Designing a minibinder against a Rhodococcus helix-turn-helix regulator

The starting design was a 77-residue helical minibinder set against a helix-turn-helix transcriptional regulator from Rhodococcus. All complexes described here were modeled, and every binding outcome is a prediction drawn from those models rather than a measurement.

Target sequence: MAADNIRMTPAVQAVLTLLLRHPEKEIYGYRVMDALGYSSGKTYRILARLTGANWLVRHDPGVDSVSGKPRVTYSIAPAARTTIKAALADARERERRGSRFRAHGPRLPPSIE

Starting binder sequence: QPGTFEELYRRVGDGVAWPLYGMIVAMGLDPDQFSFEALERFLRNFARALKIKDEEDNEAAFEELEREIREEAAALQ

In silico complex, binder last:
């Protein structure tokens, strides 16, 4: 199985960061959607990509007490935890390097002291 | 029609069927209202959209899928 290259967009980073708060916890996709303020399409395409890369585990549906409908949950795949953390760290390092270049620009406004 | 989505899952495997189910429920719609043919079409479009590498085109394909699902639901009213 070739390793999938997950593009670490800001949205993907946000989803992974949220899930890493409690990596063993199973969470409904709608809670990811609500927590991040994303549309259903955006949320579920990210969950599907990450599951297809074996970064997430999708769990068999249970009955959701709110809707009464079968709903699936997601959690960080234990085998992918180190890879995910490394990908996040690499993405954040790239952002820090971009911010460092901007920090050499004009001085901050006086209202920021 | 009981078991329509579970029958789709059985036929096409687990890769994208349940994410599609979750997406439809998150849209505020009942997946069980759709015919098997409609669900199969949505699933095919979901799977195709996931393969799009350009992020803007990928996002647009999922917006189109959302519109397709809403139009199908509206036609059932």
């Amino acid at each position: 199985m070739a390793a999938d290259n997950i593009r670490m967009t800001p949205a993907v980073q946000a989803v992974l960061t949220l899930l890493l708060r409690h990596p063993e916890k199973e969470i409904y996709g709608y809670r990811v959607m609500d927590a991040l303020g994303y549309s259903s399409g955006k949320t579920y395409r990210i969950l599907a990509r990450l599951t297809g890369a074996n970064w997430l585990v999708r769990h068999d549906p249970g009955v959701d007490s709110v809707s009464g409908k079968p709903r699936v949950t997601y959690s960080i795949a234990p085998a992918a935890r180190t890879t995910i953390k490394a990908a996040l760290a690499d993405a954040r390092e790239r952002e820090r390097r971009g911010s460092r270049f901007r920090a050499h620009g004009p001085r901050l406004p006086p209202s920021i002291e | 029609q009981p078991g329509t989505f579970e029958e789709l899952y059985r036929r096409v495997g687990d890769g994208v069927a349940w994410p599609l189910y979750g997406m439809i429920v998150a849209m505020g719609l009942d997946p069980d209202q759709f015919s098997f043919e409609a669900l199969e079409r949505f699933l095919r479009n979901f799977a195709r959209a996931l393969k799009i590498k350009d992020e803007e085109d990928n996002e647009a394909a999922f917006e189109e899928l959302e519109r397709e699902i809403r139009e199908e639901a509206a036609a059932l009213q």

Binder helix 2 supplied much of the interface. Its Trp18 and Tyr21 lay against target loops at Pro61, Pro70 and Val72, Pro19 met target Arg58, and Met23 covered target Ser40, Gly41 and Tyr44. From helix 3, Phe46 and Leu50 rested on target Ala48. In helix 4, Asn58, Glu59 and Phe62 gathered around target Arg45, while Glu55 formed a salt bridge with target Arg49. This design was the first baseline, the running best against which a variant was judged.

1. Leu50Gly was predicted to be deleterious. The leucine had rested on target Ala48, and without it the binder could not be placed reliably. Glycine removes a nonpolar side chain and loosens a helix, and this particular design may have had little tolerance for either.

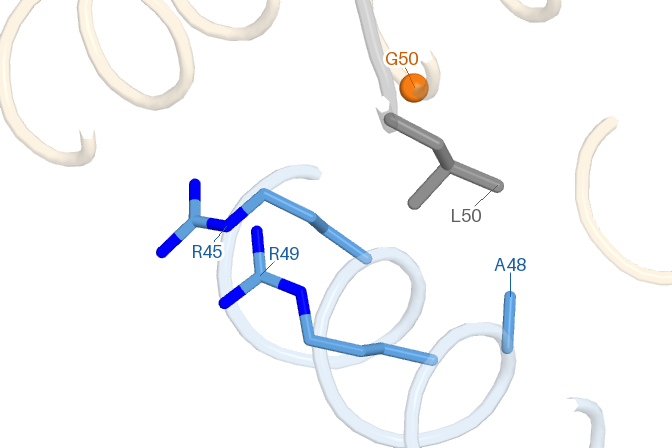
Leu50Gly, with the old side chain in gray, the new residue in orange, and target Arg45, Ala48 and Arg49 in blue. Each close-up shows one of several predicted models, with close polar atoms joined by dashes; the text follows the consensus of the predictions, so the two can differ.

2. Glu59Trp came out behind in the prediction. The glutamate had lain against target Arg45, whereas the variant found no convincing binding position. A bulky, neutral ring was probably a poor substitute for an acid beside this basic surface.

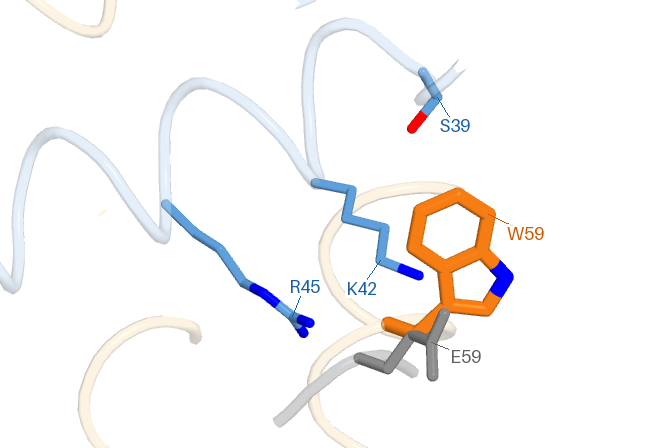
Glu59Trp with target Ser39, Lys42 and Arg45.

3. Trp18Tyr + Met23Tyr was expected to hurt binding. Trp18 had contacted target Pro61 and Val72, and Met23 had covered target Ser40, Gly41 and Tyr44. The variant's placement was uncertain, so the loss could reflect the smaller ring at 18, the stiffer side chain at 23, or both.

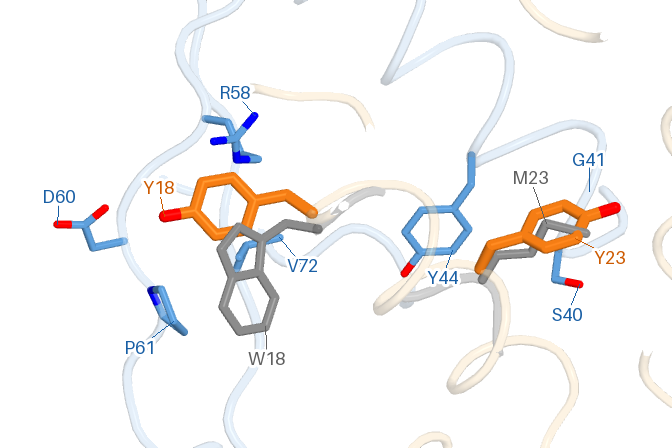
Trp18Tyr + Met23Tyr laid onto the baseline's pose, with target Ser40, Gly41, Tyr44, Pro61 and Val72.

4. Leu50Tyr lowered predicted affinity. No dependable complex emerged to show what replaced the leucine's contact with target Ala48. The larger, more polar ring may have fitted that spot poorly.

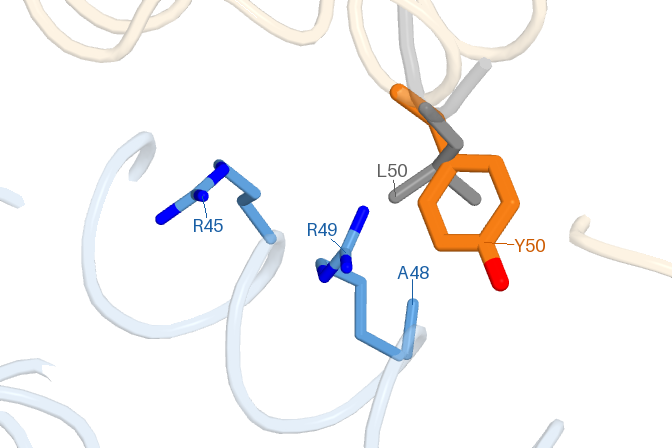
Leu50Tyr with target Arg45, Ala48 and Arg49.

5. Glu59Gln was predicted to be deleterious. Glutamine nearly matches the shape of the glutamate that lay against target Arg45, yet the binder no longer docked with any certainty. Taken with the tryptophan result, this suggested that negative charge mattered here.

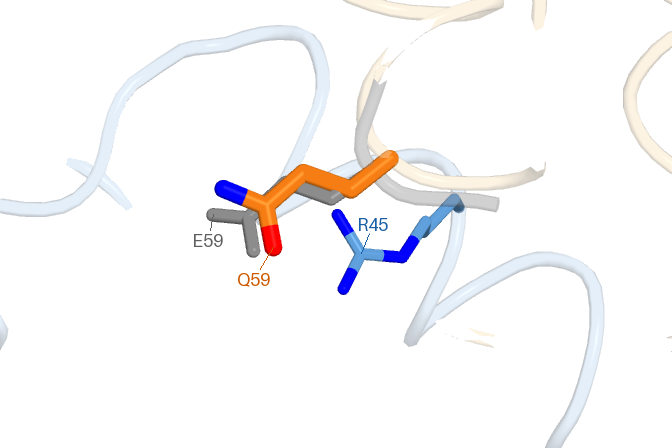
Glu59Gln with target Arg45.

6. Met27Phe fell behind the baseline in the prediction. The methionine, in helix 2, had only grazed target Ser40, and the variant gave no trustworthy arrangement. So light a contact did little to explain the loss.

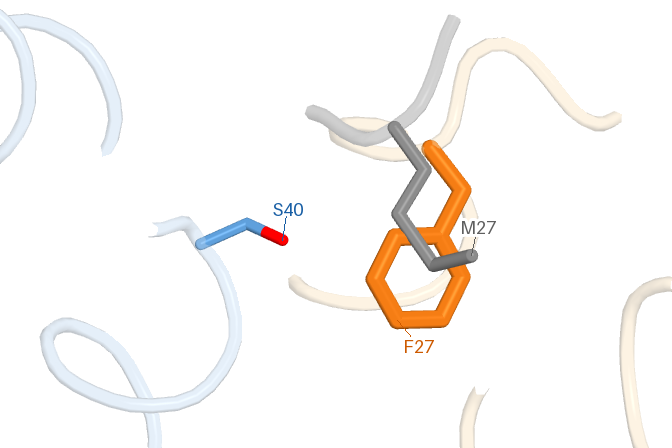
Met27Phe with target Ser40.

7. Val16Asn came out far ahead in the prediction and became the baseline. In helix 2, the valine had made no lasting target contact, and the asparagine merely brushed target Arg58. Elsewhere, the backbones of binder Met23 and Ile52 gained hydrogen bonds to target Ser40 and Arg49, respectively, while some contacts lapsed, including binder Phe46 on target Ala48. The benefit may have come from a resettling of the whole interface.

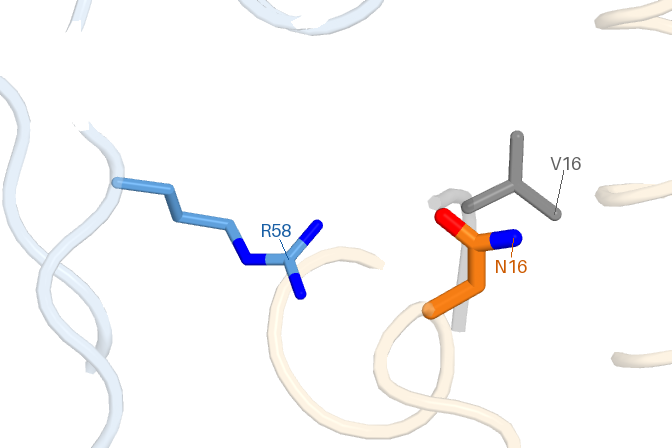
Val16Asn with target Arg58.

8. With Leu43Phe, predicted affinity was much higher, and the mutation was kept. Neither residue at this helix 3 position made a persistent target contact. Binder Asn16 gained a hydrogen bond to target Arg58, and binder Leu50 left target Ala48. The larger ring might have improved the binder's internal packing, but the contacts alone did not explain so large a gain.

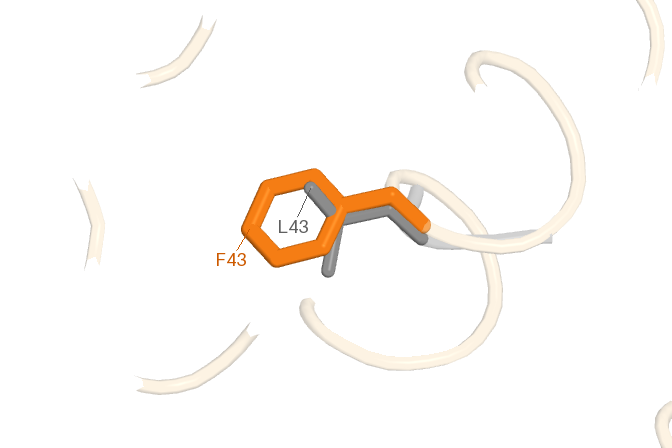
Leu43Phe, with no target residue near enough to be drawn.

9. Trp18Tyr + Glu59Asp was expected to hurt binding severely. The tyrosine kept the tryptophan's partners, target Asp60, Pro61, Pro70 and Val72, and the aspartate turned simple contact with target Arg45 into a salt bridge. However, hydrogen bonds from binder Asn16 to target Arg58 and from the binder's Met23 backbone to target Ser40 disappeared. Both side chains became smaller, perhaps shifting the fit, though neither mutation could be blamed alone.

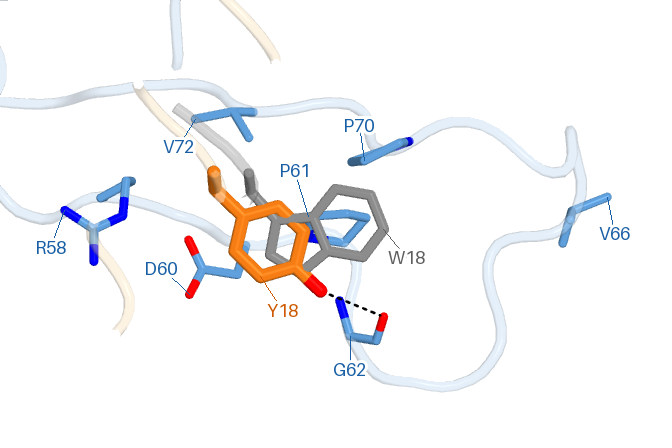
Trp18Tyr with target Arg58, Asp60, Pro61, Pro70 and Val72.

10. Glu6Ile + Pro19Asp was predicted to be beneficial, and both mutations were carried forward. Position 6, in helix 1, went from no regular contact to a faint touch on target Val63 and Ser65. Where Pro19 had simply leaned on target Arg58, Asp19 added a salt bridge to it, a hydrogen bond to target Tyr74 and contact with target Ala48. Binder Phe46 and Leu50 also returned to that alanine. The aspartate offered the more obvious chemical explanation, but it was not tested alone.

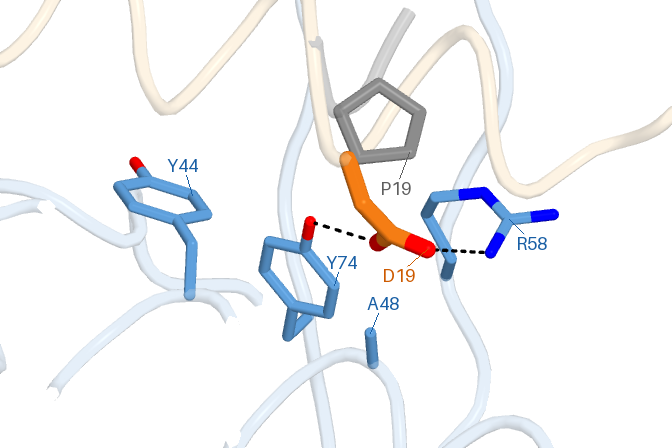
Pro19Asp with target Tyr44, Ala48, Arg58 and Tyr74.

11. Leu50Gly, tried on this newer baseline, was predicted to be neutral and was not kept. The leucine's contacts with target Arg45 and Ala48 vanished, while binder Asn16 bonded to target Arg58, binder Ala26 reached target Tyr30, and binder Asp30 paired with target Lys69. The same mutation had hurt the starting design in the prediction, so the revised interface apparently depended less on this leucine.

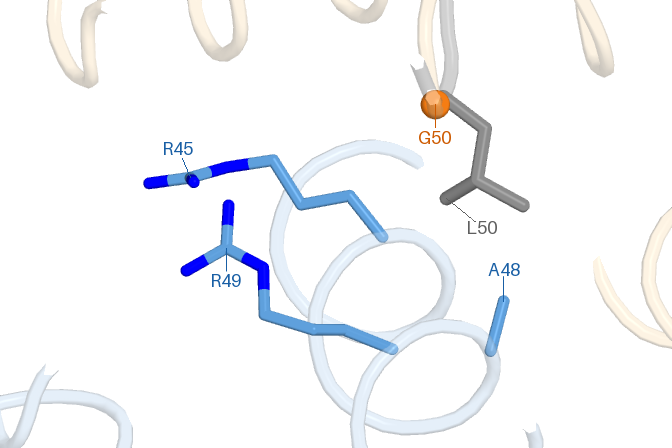
Leu50Gly with target Arg45, Ala48 and Arg49.

12. Asn58Ser raised predicted affinity and joined the baseline. The serine preserved the asparagine's hydrogen bond to target Arg45 and also nestled against that arginine. Binder Ala26 gained contact with target Tyr30, although binder Glu66 lost a hydrogen bond to the backbone of target Ser40. A shorter polar side chain may have allowed a closer fit.

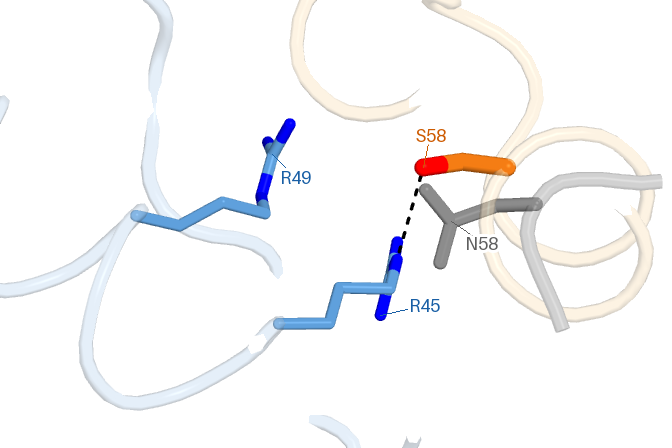
Asn58Ser with target Arg45 and Arg49.

13. Gly15Glu left predicted affinity about the same, and the glycine stayed. Both residues at this helix 2 position hydrogen-bonded to target Arg58 through their backbone, which probably explained why adding a side chain mattered little.

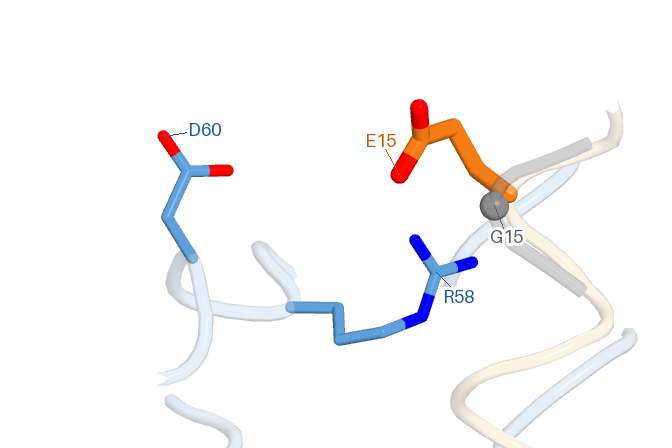
Gly15Glu with target Arg58 and Asp60.

14. Met23Lys came out far behind in the prediction. The methionine had covered target Ser40, Gly41 and Tyr44, and with lysine no credible complex formed. Lysine is similarly long and flexible, so the likely cost was placing a charge in a close-fitting, uncharged patch.

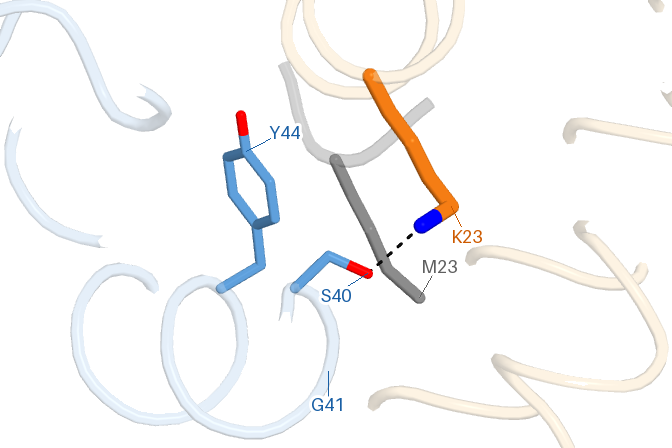
Met23Lys with target Ser40, Gly41 and Tyr44.

15. Phe46Leu was expected neither to help nor to hurt, and was not adopted. The phenylalanine had reached target Ala48, whereas the shorter leucine made no consistent target contact. That interaction seemed dispensable in this baseline.

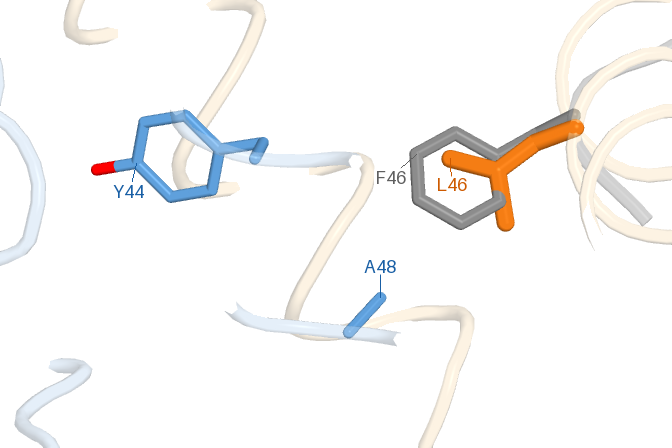
Phe46Leu with target Tyr44 and Ala48.

16. For Tyr21Leu + Ala26Ile, predicted affinity was lower. Leu21 still met target Pro70, and Ile26 added target Ser40 to the alanine's partners, target Tyr30, Met33 and Tyr44. Yet binder Trp18 lost target Pro70 and Val72, and the backbone of binder Gly22 lost its hydrogen bond to target Tyr44. Added bulk at 26 or the missing ring at 21 may have displaced helix 2.

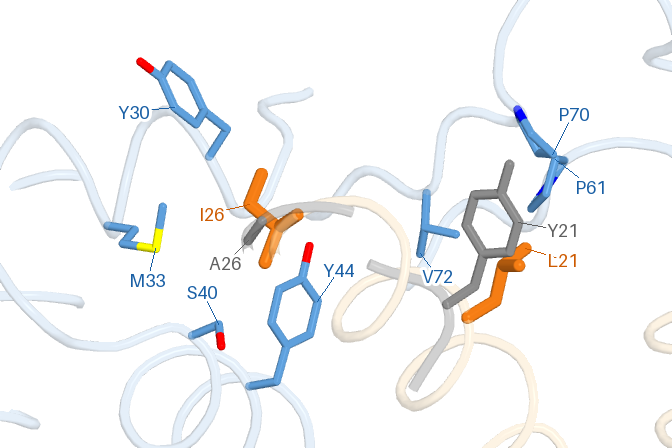
Tyr21Leu + Ala26Ile with target Tyr30, Met33, Ser40, Tyr44 and Pro70.

17. Phe62Gln was predicted to be neutral, leaving the baseline unchanged. The glutamine lay against target Gly41 and Arg45 as the phenylalanine had, suggesting that this helix 4 site did not require an aromatic ring.

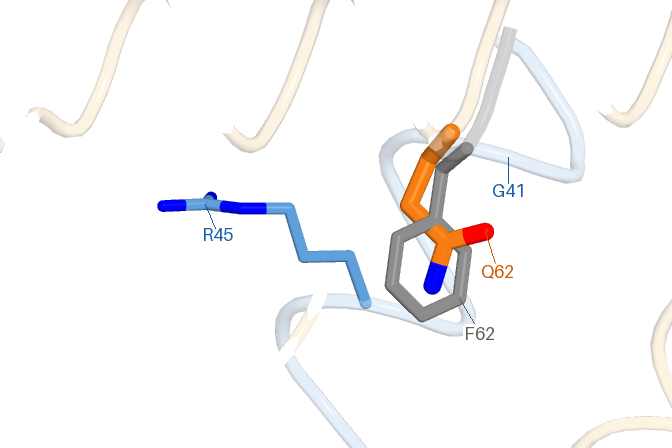
Phe62Gln with target Gly41 and Arg45.

18. Asp19Glu + Glu55Gln was predicted to be strongly deleterious. Glu19 retained the salt bridge to target Arg58 and the hydrogen bond to target Tyr74, and also touched target Tyr44, from which binder Gly22 and Ala26 disengaged. Gln55 gave up salt bridges with target Arg45 and Arg49 and moved from target Arg7 to Thr9. Crowding by the longer acid and loss of charge at 55 were both plausible causes, and could not be separated.

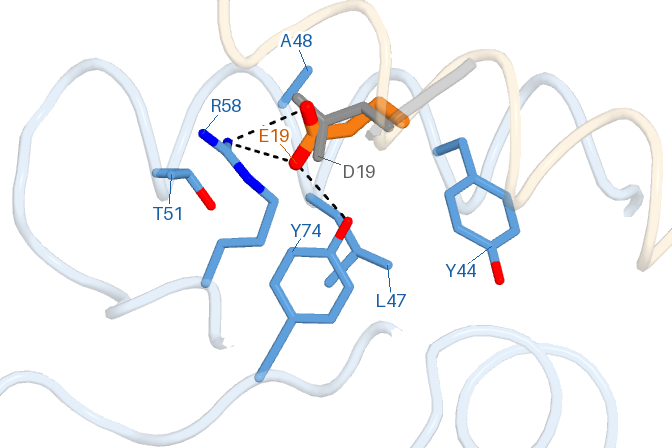
Asp19Glu with target Tyr44, Ala48, Arg58 and Tyr74.

The best design was variant 12, carrying Glu6Ile + Val16Asn + Pro19Asp + Leu43Phe + Asn58Ser. It came out far ahead of the starting design in the prediction, and its interface was modeled with confidence.

Final binder sequence: QPGTFIELYRRVGDGNAWDLYGMIVAMGLDPDQFSFEALERFFRNFARALKIKDEEDSEAAFEELEREIREEAAALQ

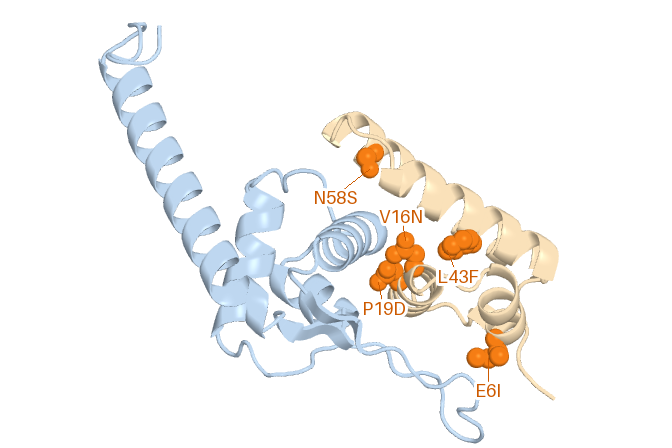
The whole final complex, with the target in pale blue, the binder in pale orange, and side chains that differ from the start as orange spheres.

Against this target, the predictions favored a closely fitted binder helix 2, with aromatic Trp18 and Tyr21 on the target's proline-bearing loops, flexible, uncharged Met23 over target Gly41, and small Gly22 and Ala26 beside target Tyr44. They also favored acids facing the target's basic residues: binder Asp19 at target Arg58, binder Glu55 at target Arg45 and Arg49, and binder Glu59, which finally paired with target Lys42. The evidence at binder positions 18, 19, 21, 26 and 55 came only from paired mutations, and Gly22 was never varied.

A small hydrogen-bonding serine was preferred at binder position 58, and the largest predicted gains came from Asn16 and Phe43, which had little or no direct target contact. Binder positions 15, 46, 50 and 62 tolerated the substitutions tried once the design had improved. The predictions argued against lysine at 23 and neutral replacements at 59 and, less certainly, against shrinking the aromatics of helix 2, adding bulk near target Tyr44, or removing the charge of binder Glu55.